# Fitting a nanobody to TFB5

How does a binder grip a surface where acidic side chains, which favor water, lie beside hydrocarbon ones, which favor burial? That is the problem posed by this site of strands, loops and helices on general transcription and DNA repair factor IIH subunit TFB5, from Dothideomycetidae.

Target sequence: MPRAVAGVLVECDPSIKAILIKIDTEHNHDFIVEDIDDEHVLVKNMKQDELKRLLKEALKDTVKEPEEGSESD

Starting nanobody: EVQLVESGGGVVQPGGSLRLSCAASGFTFSSHDMYWYRQAAGIERELIAAILKSGSIFYVDSVKGRFTISRDNSENTMYLQMNSLRAEDTGLYYCATSFGKWPSPPDYYWGQGTLVTVSS

Structure prediction before any mutation:
């Protein structure tokens, strides 16, 4: 069965790759064609824009410190 | 300026072989991943092989075992040895590289392409 899907090789730091793999798993493996090495994954070319958007959202959530307590002052 | 120049394309019979070359200039060749892409008529360009700056190599399934990618950092040149060619390998072959890592959008640079035609 050929998987001749047009792909783009994504270069990223390992922490970013971990987030991308998590997103892919949560979306029924719809984005990543192949895990190449610690800093590379092959992503479906026509899906790269959506994956990028989801990464941006995940980074926004990860970067912000969650507020555990109630507001004071 | 980044320049990539492919050569080595031609007309061959099924089962034949060709070797493509990509001469690179305008950047530190040894510090960049290099790619071969292929474009058949009416189809979007597709990645077929990559050779990473680390020396790691990737092939898509359709060419694995038939094509061999290599690079010579002292000559700023990448190669693609294509064996056991099939009619479906016909297309315009592009050498490429990229600048940048996600999450920032990378910039891609392309050569002009070299035509490979596999026909009897």
């Amino acid at each position: 069965m050929p998987r001749a899907v047009a792909g783009v090789l994504v270069e990223c730091d390992p922490s970013i790759k971990a987030i991308l793999i998590k997103i892919d798993t949560e979306h029924n493996h719809d984005f990543i064609v192949e895990d190449i090495d610690d800093e590379h994954v092959l992503v479906k070319n026509m899906k790269q824009d959506e994956l990028k958007r989801l990464l941006k959202e995940a980074l926004k959530d990860t970067v912000k410190e969650p507020e555990e307590g109630s507001e004071s002052d | 300026e980044v320049q990539l120049v492919e050569s080595g394309g031609g007309v061959v019979q099924p089962g034949g072989s060709l070797r493509l070359s990509c001469a690179a200039s305008g950047f530190t060749f040894s510090s960049h991943d290099m790619y071969w892409y292929r474009q058949a008529a009416g189809i979007e360009r597709e990645l077929i092989a990559a050779i990473l700056k680390s020396g790691s190599i990737f092939y898509v399934d359709s060419v694995k075992g038939r094509f061999t990618i290599s690079r010579d950092n002292s000559e700023n040149t990448m190669y693609l040895q294509m064996n056991s060619l099939r009619a479906e390998d016909t297309g315009l072959y592009y050498c490429a590289t990229s600048f940048g890592k996600w999450p920032s959008p990378p910039d891609y640079y392309w050569g002009q392409g070299t035509l490979v035609t596999v026909s009897s």

Numbering is sequential along each chain and follows no antibody scheme. Every structure, and every verdict on binding, comes from computation rather than measurement. Each variant makes substitutions in the running best, initially the starting nanobody, and is compared with it.

## Asp33→Asn + Leu52→Arg

The binder's Asp33 in CDR1 hydrogen-bonds to target His40 but sits near the like-charged Glu11, while Leu52 in CDR2 rests against that same histidine. What follows from removing the acid and adding a base?

Prediction: The variant is less likely to bind, by the model. No reliable binding geometry emerges, so neither substitution can be singled out.

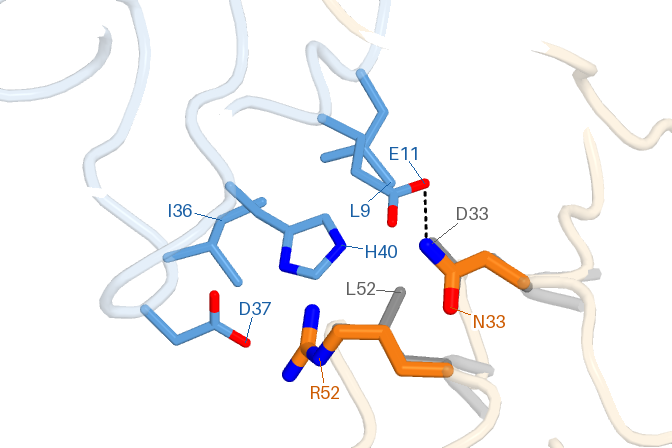
Leu52→Arg + Asp33→Asn, with old side chains gray, new ones orange, and target residues, including Glu11, Asp37 and His40, blue. Only one of the repeated predictions is pictured each time, with dashes for its possible hydrogen bonds; the description keeps to bonds found in a majority of the models.

## Asp33→His + Trp102→Asn

In CDR3, Trp102 nestles among the target's Val10, Leu20, Gln48, Leu51 and Lys52, and shares a backbone hydrogen bond with Glu11. What if it becomes asparagine while Asp33 becomes histidine?

Prediction: This pair is expected to hurt badly. New contacts are uncertain. Losing the broad indole ring is a plausible cause, though His33 may contribute.

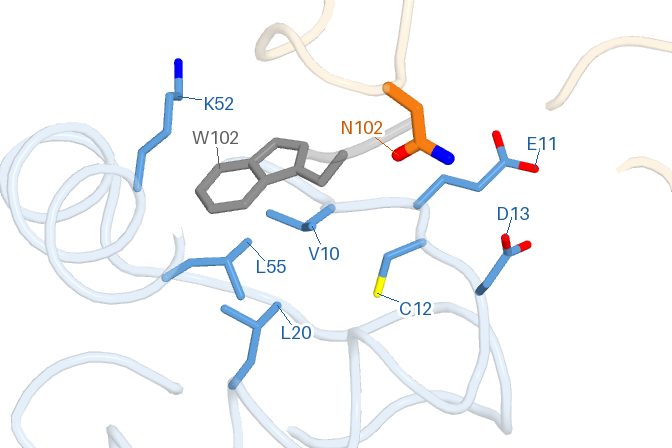
Trp102→Asn, overlaid on the earlier pose, near target Val10, Leu20 and Lys52.

## Lys101→Arg + Tyr108→Gly

Also in CDR3, Lys101 lies along target Glu11 and Cys12 and forms a salt bridge with Asp13. The binder's Tyr108 touches target Val8 and hydrogen-bonds to the Leu9 backbone. How do arginine and glycine compare?

Prediction: Together they are predicted to be damaging, and the complex is poorly defined. Arginine preserves the charge, so its shape or glycine's flexibility may be responsible.

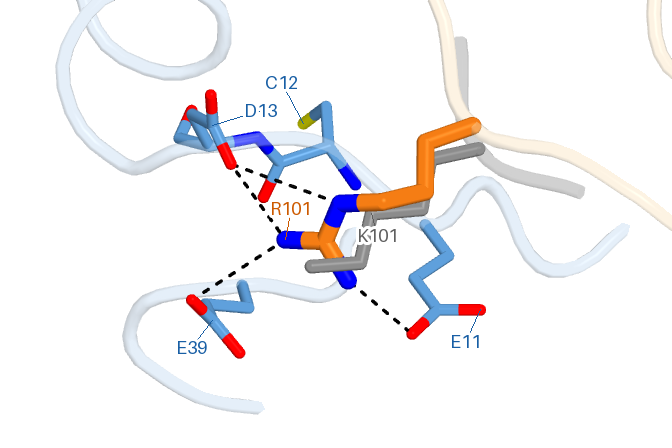
Lys101→Arg beside target Glu11, Asp13 and Glu39.

## Asp33→Asn + Lys101→Tyr

Suppose the binder gives up two opposite charges, Asp33 beside target His40 and Lys101 beside target Asp13. What happens?

Prediction: The model finds binding less likely and offers no dependable arrangement. Net charge is unchanged, but a salt bridge needs a local partner, and its loss may matter.

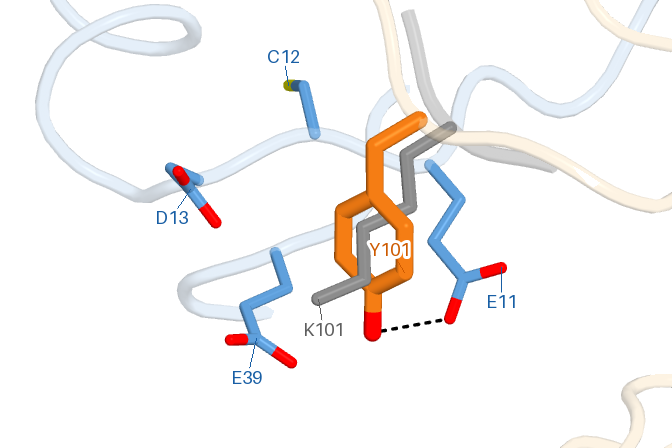
Lys101→Tyr with target Glu11, Cys12 and Asp13.

## Leu52→Ile + Tyr108→His

The binder's Leu52, against target His40, becomes its isomer, and its Tyr108, against target Val8 and Leu9, takes a smaller ring. Which way does binding move?

Prediction: Both are predicted to be tolerated, and the running best stays. Ile52 still meets target His40, while His108 holds no lasting contact, suggesting that the tyrosine's contacts contribute little.

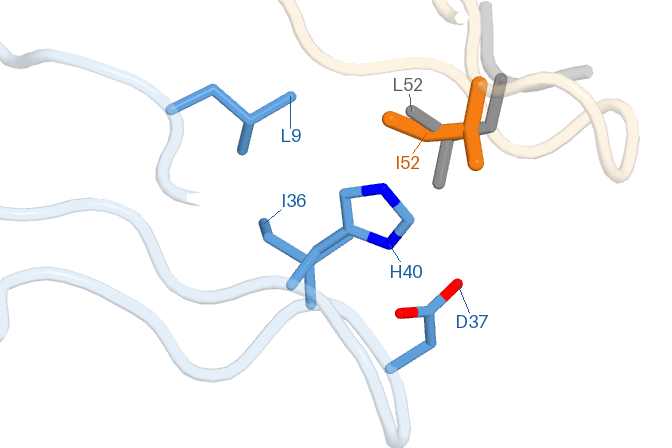
Leu52→Ile near target Asp37 and His40.

## Phe58→Tyr

In CDR2, Phe58 lies across the target's strand residues Glu34, Ile36 and Leu42. What does an added hydroxyl do?

Prediction: Binding is expected to be about the same, and the substitution is not kept. Tyr58 touches only target Leu42, so the other two contacts appear dispensable here.

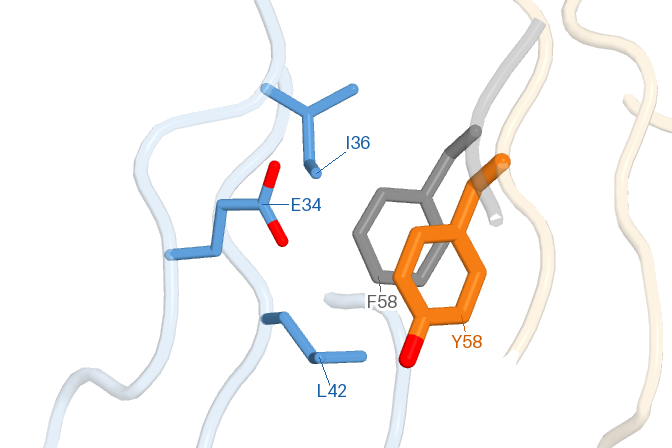
Phe58→Tyr with target Glu34, Ile36 and Leu42.

## Trp102→Thr

The binder's Trp102 reaches from target Val10 on a strand to helical Leu20 and Leu51. What if it alone changes, to threonine?

Prediction: The substitution is predicted to be damaging, with no trustworthy placement of the binder. Threonine is probably too short to span that largely nonpolar space.

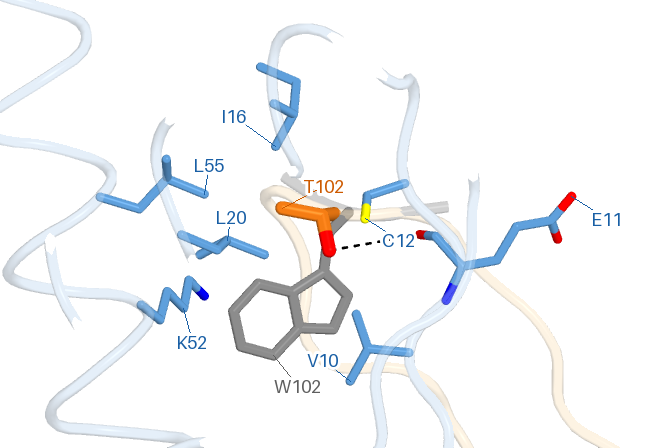
Trp102→Thr among target Val10, Leu20 and Leu55.

## Leu52→Asp + Pro105→Gln

The binder's Leu52 leans on target His40, whereas its Pro105 in CDR3 only grazes target Lys52. How do two polar replacements fare?

Prediction: They are expected to hurt, and their contacts cannot be assigned. The new acid might repel target Asp37, or losing proline might loosen CDR3.

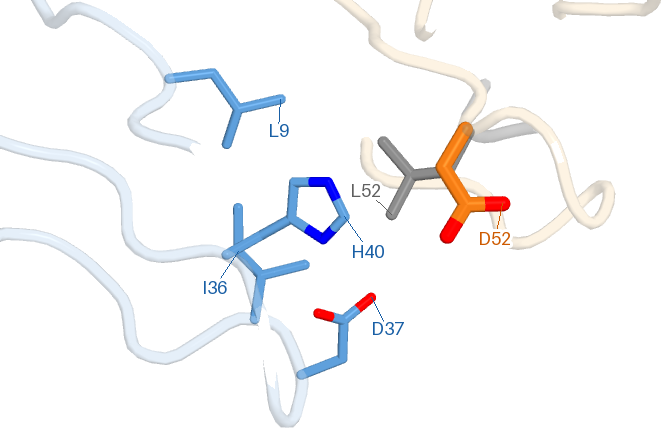
Leu52→Asp near target Ile36, Asp37 and His40.

## Ser56→Thr + Lys101→Tyr

Ser56 in CDR2 just brushes target Asp37. What if it gains a methyl group while Lys101, the partner of target Asp13, becomes tyrosine?

Prediction: By the model, this variant is less likely to bind, and its geometry is unresolved. Both variants containing Tyr101 fall behind, which casts suspicion on that substitution without isolating it.

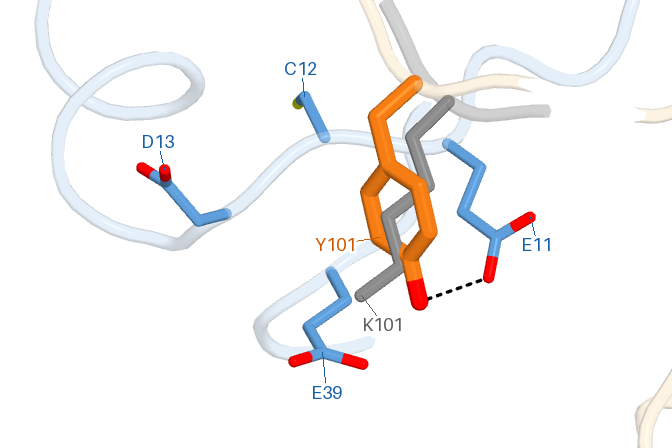
Lys101→Tyr beside target Glu11, Asp13 and Glu39.

## Tyr108→Phe

The binder's Tyr108 contacts target Val8 and hydrogen-bonds to the Leu9 backbone. How much is its hydroxyl worth?

Prediction: Removing it is predicted to be tolerated, leaving the running best unchanged. Phe108 has no persistent contact with the target, further evidence that this position is peripheral.

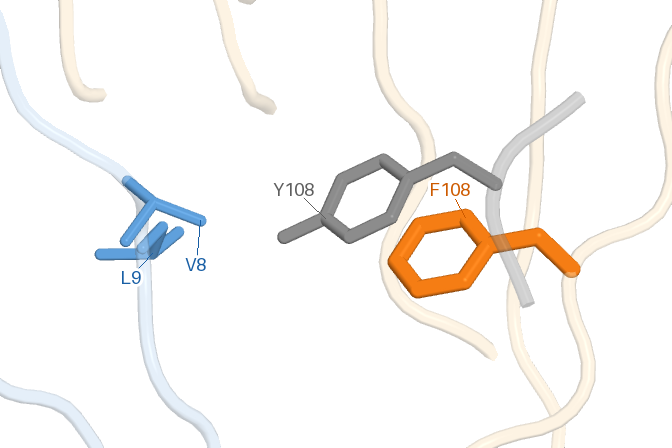
Tyr108→Phe with target Val8 and Leu9.

## Lys101→Asn + Trp102→Asp

The binder's Lys101 pairs with target Asp13, and its neighbor Trp102 sits against target Val10 and Leu20. What do a short amide and an acid do there?

Prediction: The pair is predicted to be severely damaging, with no credible complex. A likely reading is that it removes both a salt bridge and nonpolar packing while bringing negative charge toward an acidic stretch.

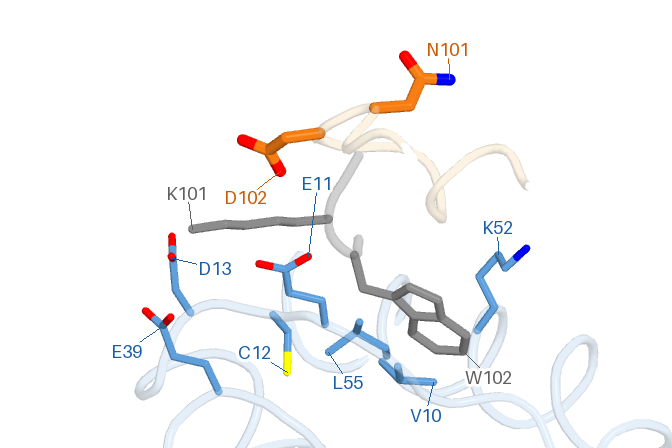
Trp102→Asp + Lys101→Asn, overlaid on the earlier pose, near target Val10, Glu11 and Asp13.

## Ser56→Arg + Tyr108→Arg

Consider two arginines, replacing Ser56 at the edge of target Asp37 and Tyr108 beside target Val8 and Leu9. How does the site respond to extra positive charge?

Prediction: The variant is about as likely to bind, by the model, and is not carried forward. Arg56 lies against target Ile36 and hydrogen-bonds to its backbone, Arg108 only skims target Val8 and Leu9, and binder Phe58 loses target Glu34. Gains and losses may cancel.

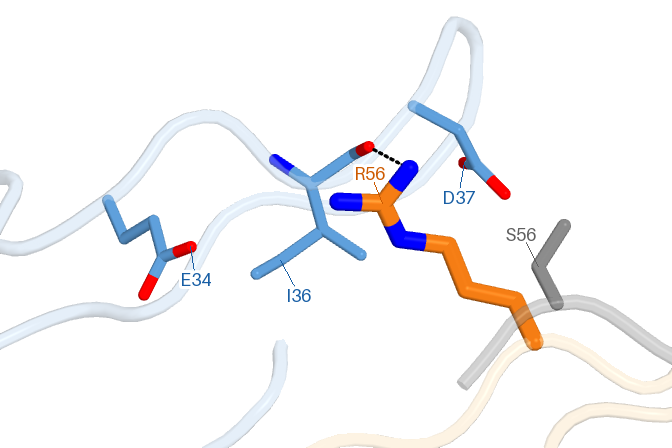
Ser56→Arg near target Glu34, Ile36 and Asp37.

## Lys101→His + Trp102→Ile

Isoleucine offers hydrocarbon where Trp102 meets target Val10, Leu20 and Leu51, and histidine replaces the lysine bridging to target Asp13. What is the result?

Prediction: Binding becomes far less likely in the model, and no contacts can be trusted. Isoleucine may lack the necessary breadth, and mostly neutral histidine is probably a poor partner for aspartate.

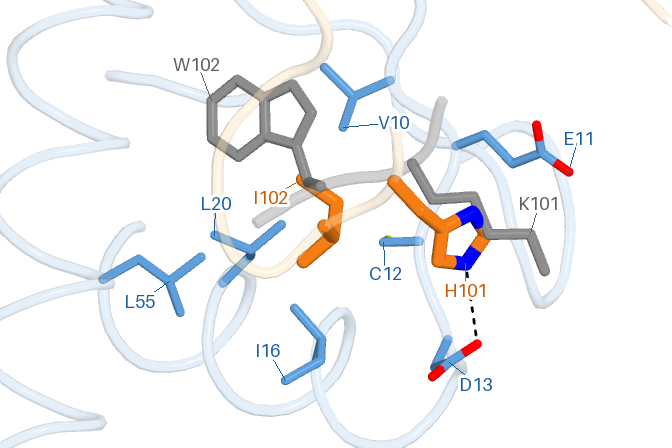
Trp102→Ile + Lys101→His with target Val10, Asp13 and Leu20.

## Leu52→His + Pro103→Asp

Pro103 in CDR3 rests on target Ile16 and Leu59. What if it becomes aspartate while Leu52, next to target His40, becomes histidine?

Prediction: The combination is expected to hurt greatly, leaving the binder's position uncertain. A carboxylate against nonpolar residues could be costly, though the histidine may share the blame.

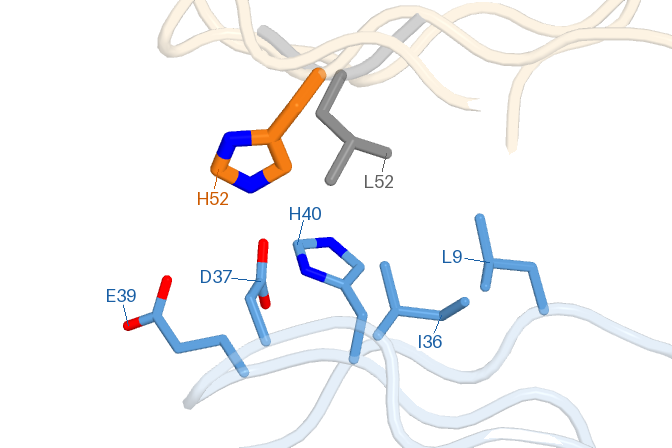
Leu52→His near target Asp37, Glu39 and His40.

## Ser56→Asn + Phe58→Met

The binder's Ser56 scarcely reaches target Asp37, and its Phe58 covers target Glu34, Ile36 and Leu42. What about a longer polar group and a flexible nonpolar one?

Prediction: The pair is predicted to be advantageous and gives the new running best. Asn56 hydrogen-bonds to target Asp37, Met58 keeps target Ile36 and Leu42, and the binder's framework Leu47 now meets target Val8. The amide's hydrogen bond may explain the gain, but neither substitution is tested alone.

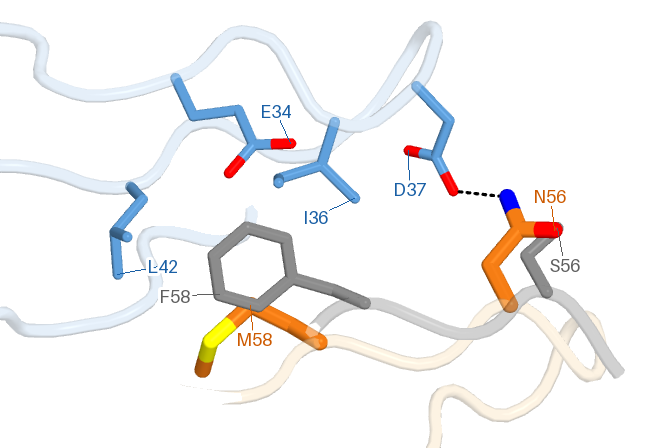
Phe58→Met + Ser56→Asn with target Ile36, Asp37 and Leu42.

## Lys53→Gly + Lys101→Gly

In this running best, Lys53 of CDR2 forms a salt bridge with target Glu11, and Lys101 with target Asp13 and Glu39. What happens without either side chain?

Prediction: The model rates binding much less likely and finds no convincing fit. Lost charge pairing is the natural inference, although two glycines may also slacken the loops.

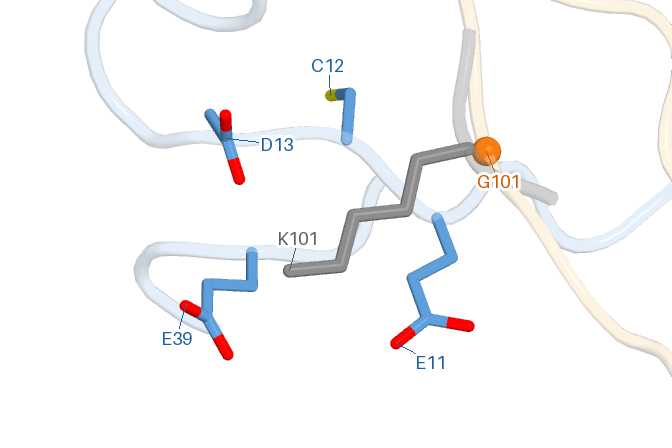
Lys101→Gly beside target Glu11, Asp13 and Glu39.

## Trp102→Tyr

The binder's Trp102 still sits among target Val10, Leu20, Gln48, Leu51 and Lys52. How does another aromatic residue compare?

Prediction: Tyrosine is predicted to be highly damaging, and its contacts are unresolved. Aromatic character alone seems insufficient, and the size and shape of the indole probably matter.

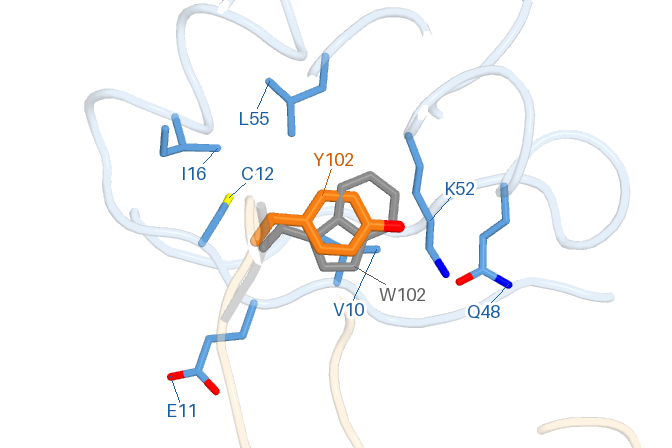
Trp102→Tyr among target Val10, Gln48 and Lys52.

## Leu52→Thr

Return to the binder's Leu52, against target His40. What does a smaller, branched side chain with a hydroxyl do?

Prediction: Threonine is expected to help, and it joins Asn56 and Met58 in the running best. It touches target His40 just as leucine does, so the contacts do not explain the gain.

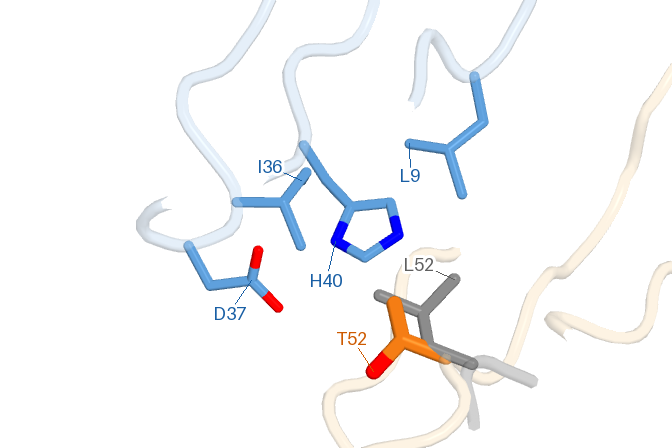
Leu52→Thr near target Asp37 and His40.

## Met58→Tyr + Pro103→Ile

The binder's Met58 lies on target Ile36 and Leu42, and its Pro103 now touches target Ile16, Leu55 and Leu59. What comes of tyrosine and isoleucine in their places?

Prediction: This variant is more likely to bind, by the model, and becomes the running best. Tyr58 keeps methionine's partners, while Ile103 shifts to the target's helical Lys52 and Lys56. Binder Thr52 and Trp102 gain hydrogen bonds to target Asp37 and Gln48, respectively; Asp33 gains target Leu9, and Leu47 loses target Val8. Replacing proline may let CDR3 settle differently, but the credit belongs to the pair.

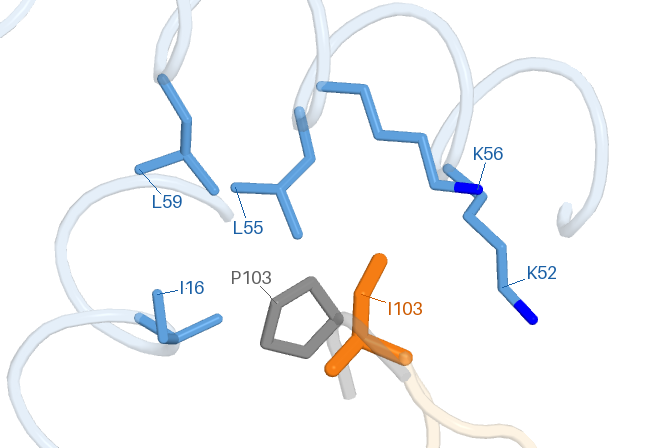
Pro103→Ile with target Ile16, Lys52 and Lys56.

## What does this target want?

The overall best carries Leu52→Thr + Ser56→Asn + Phe58→Tyr + Pro103→Ile and is predicted to be far more likely to bind than the starting nanobody.

Its sequence: EVQLVESGGGVVQPGGSLRLSCAASGFTFSSHDMYWYRQAAGIERELIAAITKSGNIYYVDSVKGRFTISRDNSENTMYLQMNSLRAEDTGLYYCATSFGKWISPPDYYWGQGTLVTVSS

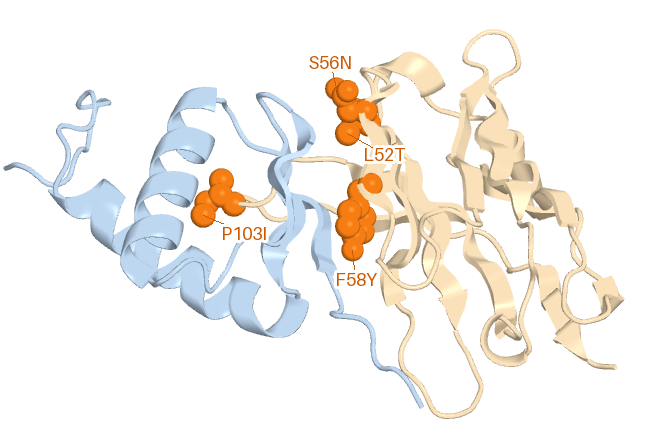
The whole final complex, with the target pale blue, the binder pale orange, and side chains that differ from the start as orange spheres.

The predictions most clearly favor tryptophan at binder position 102, spanning the target's strand and helices. They also favor lysines at 53 and 101, facing target Glu11 and Asp13, although these are only ever changed in paired substitutions. The same caution applies to keeping Asp33 against target His40.

In CDR2, the favored side chains are small, neutral hydrogen-bonders, Thr52 and Asn56, toward target Asp37, with tyrosine or another sizable uncharged residue at 58 over target Ile36 and Leu42. Alongside Tyr58, isoleucine is favored at 103, against the target's helical lysines. Binder position 108 accepts several side chains.

The predictions argue against replacing Trp102, even with tyrosine, or stripping away the lysines. Less certainly, since these come in pairs, they disfavor arginine, aspartate or histidine at 52, an acid at 103, and glycine at 108.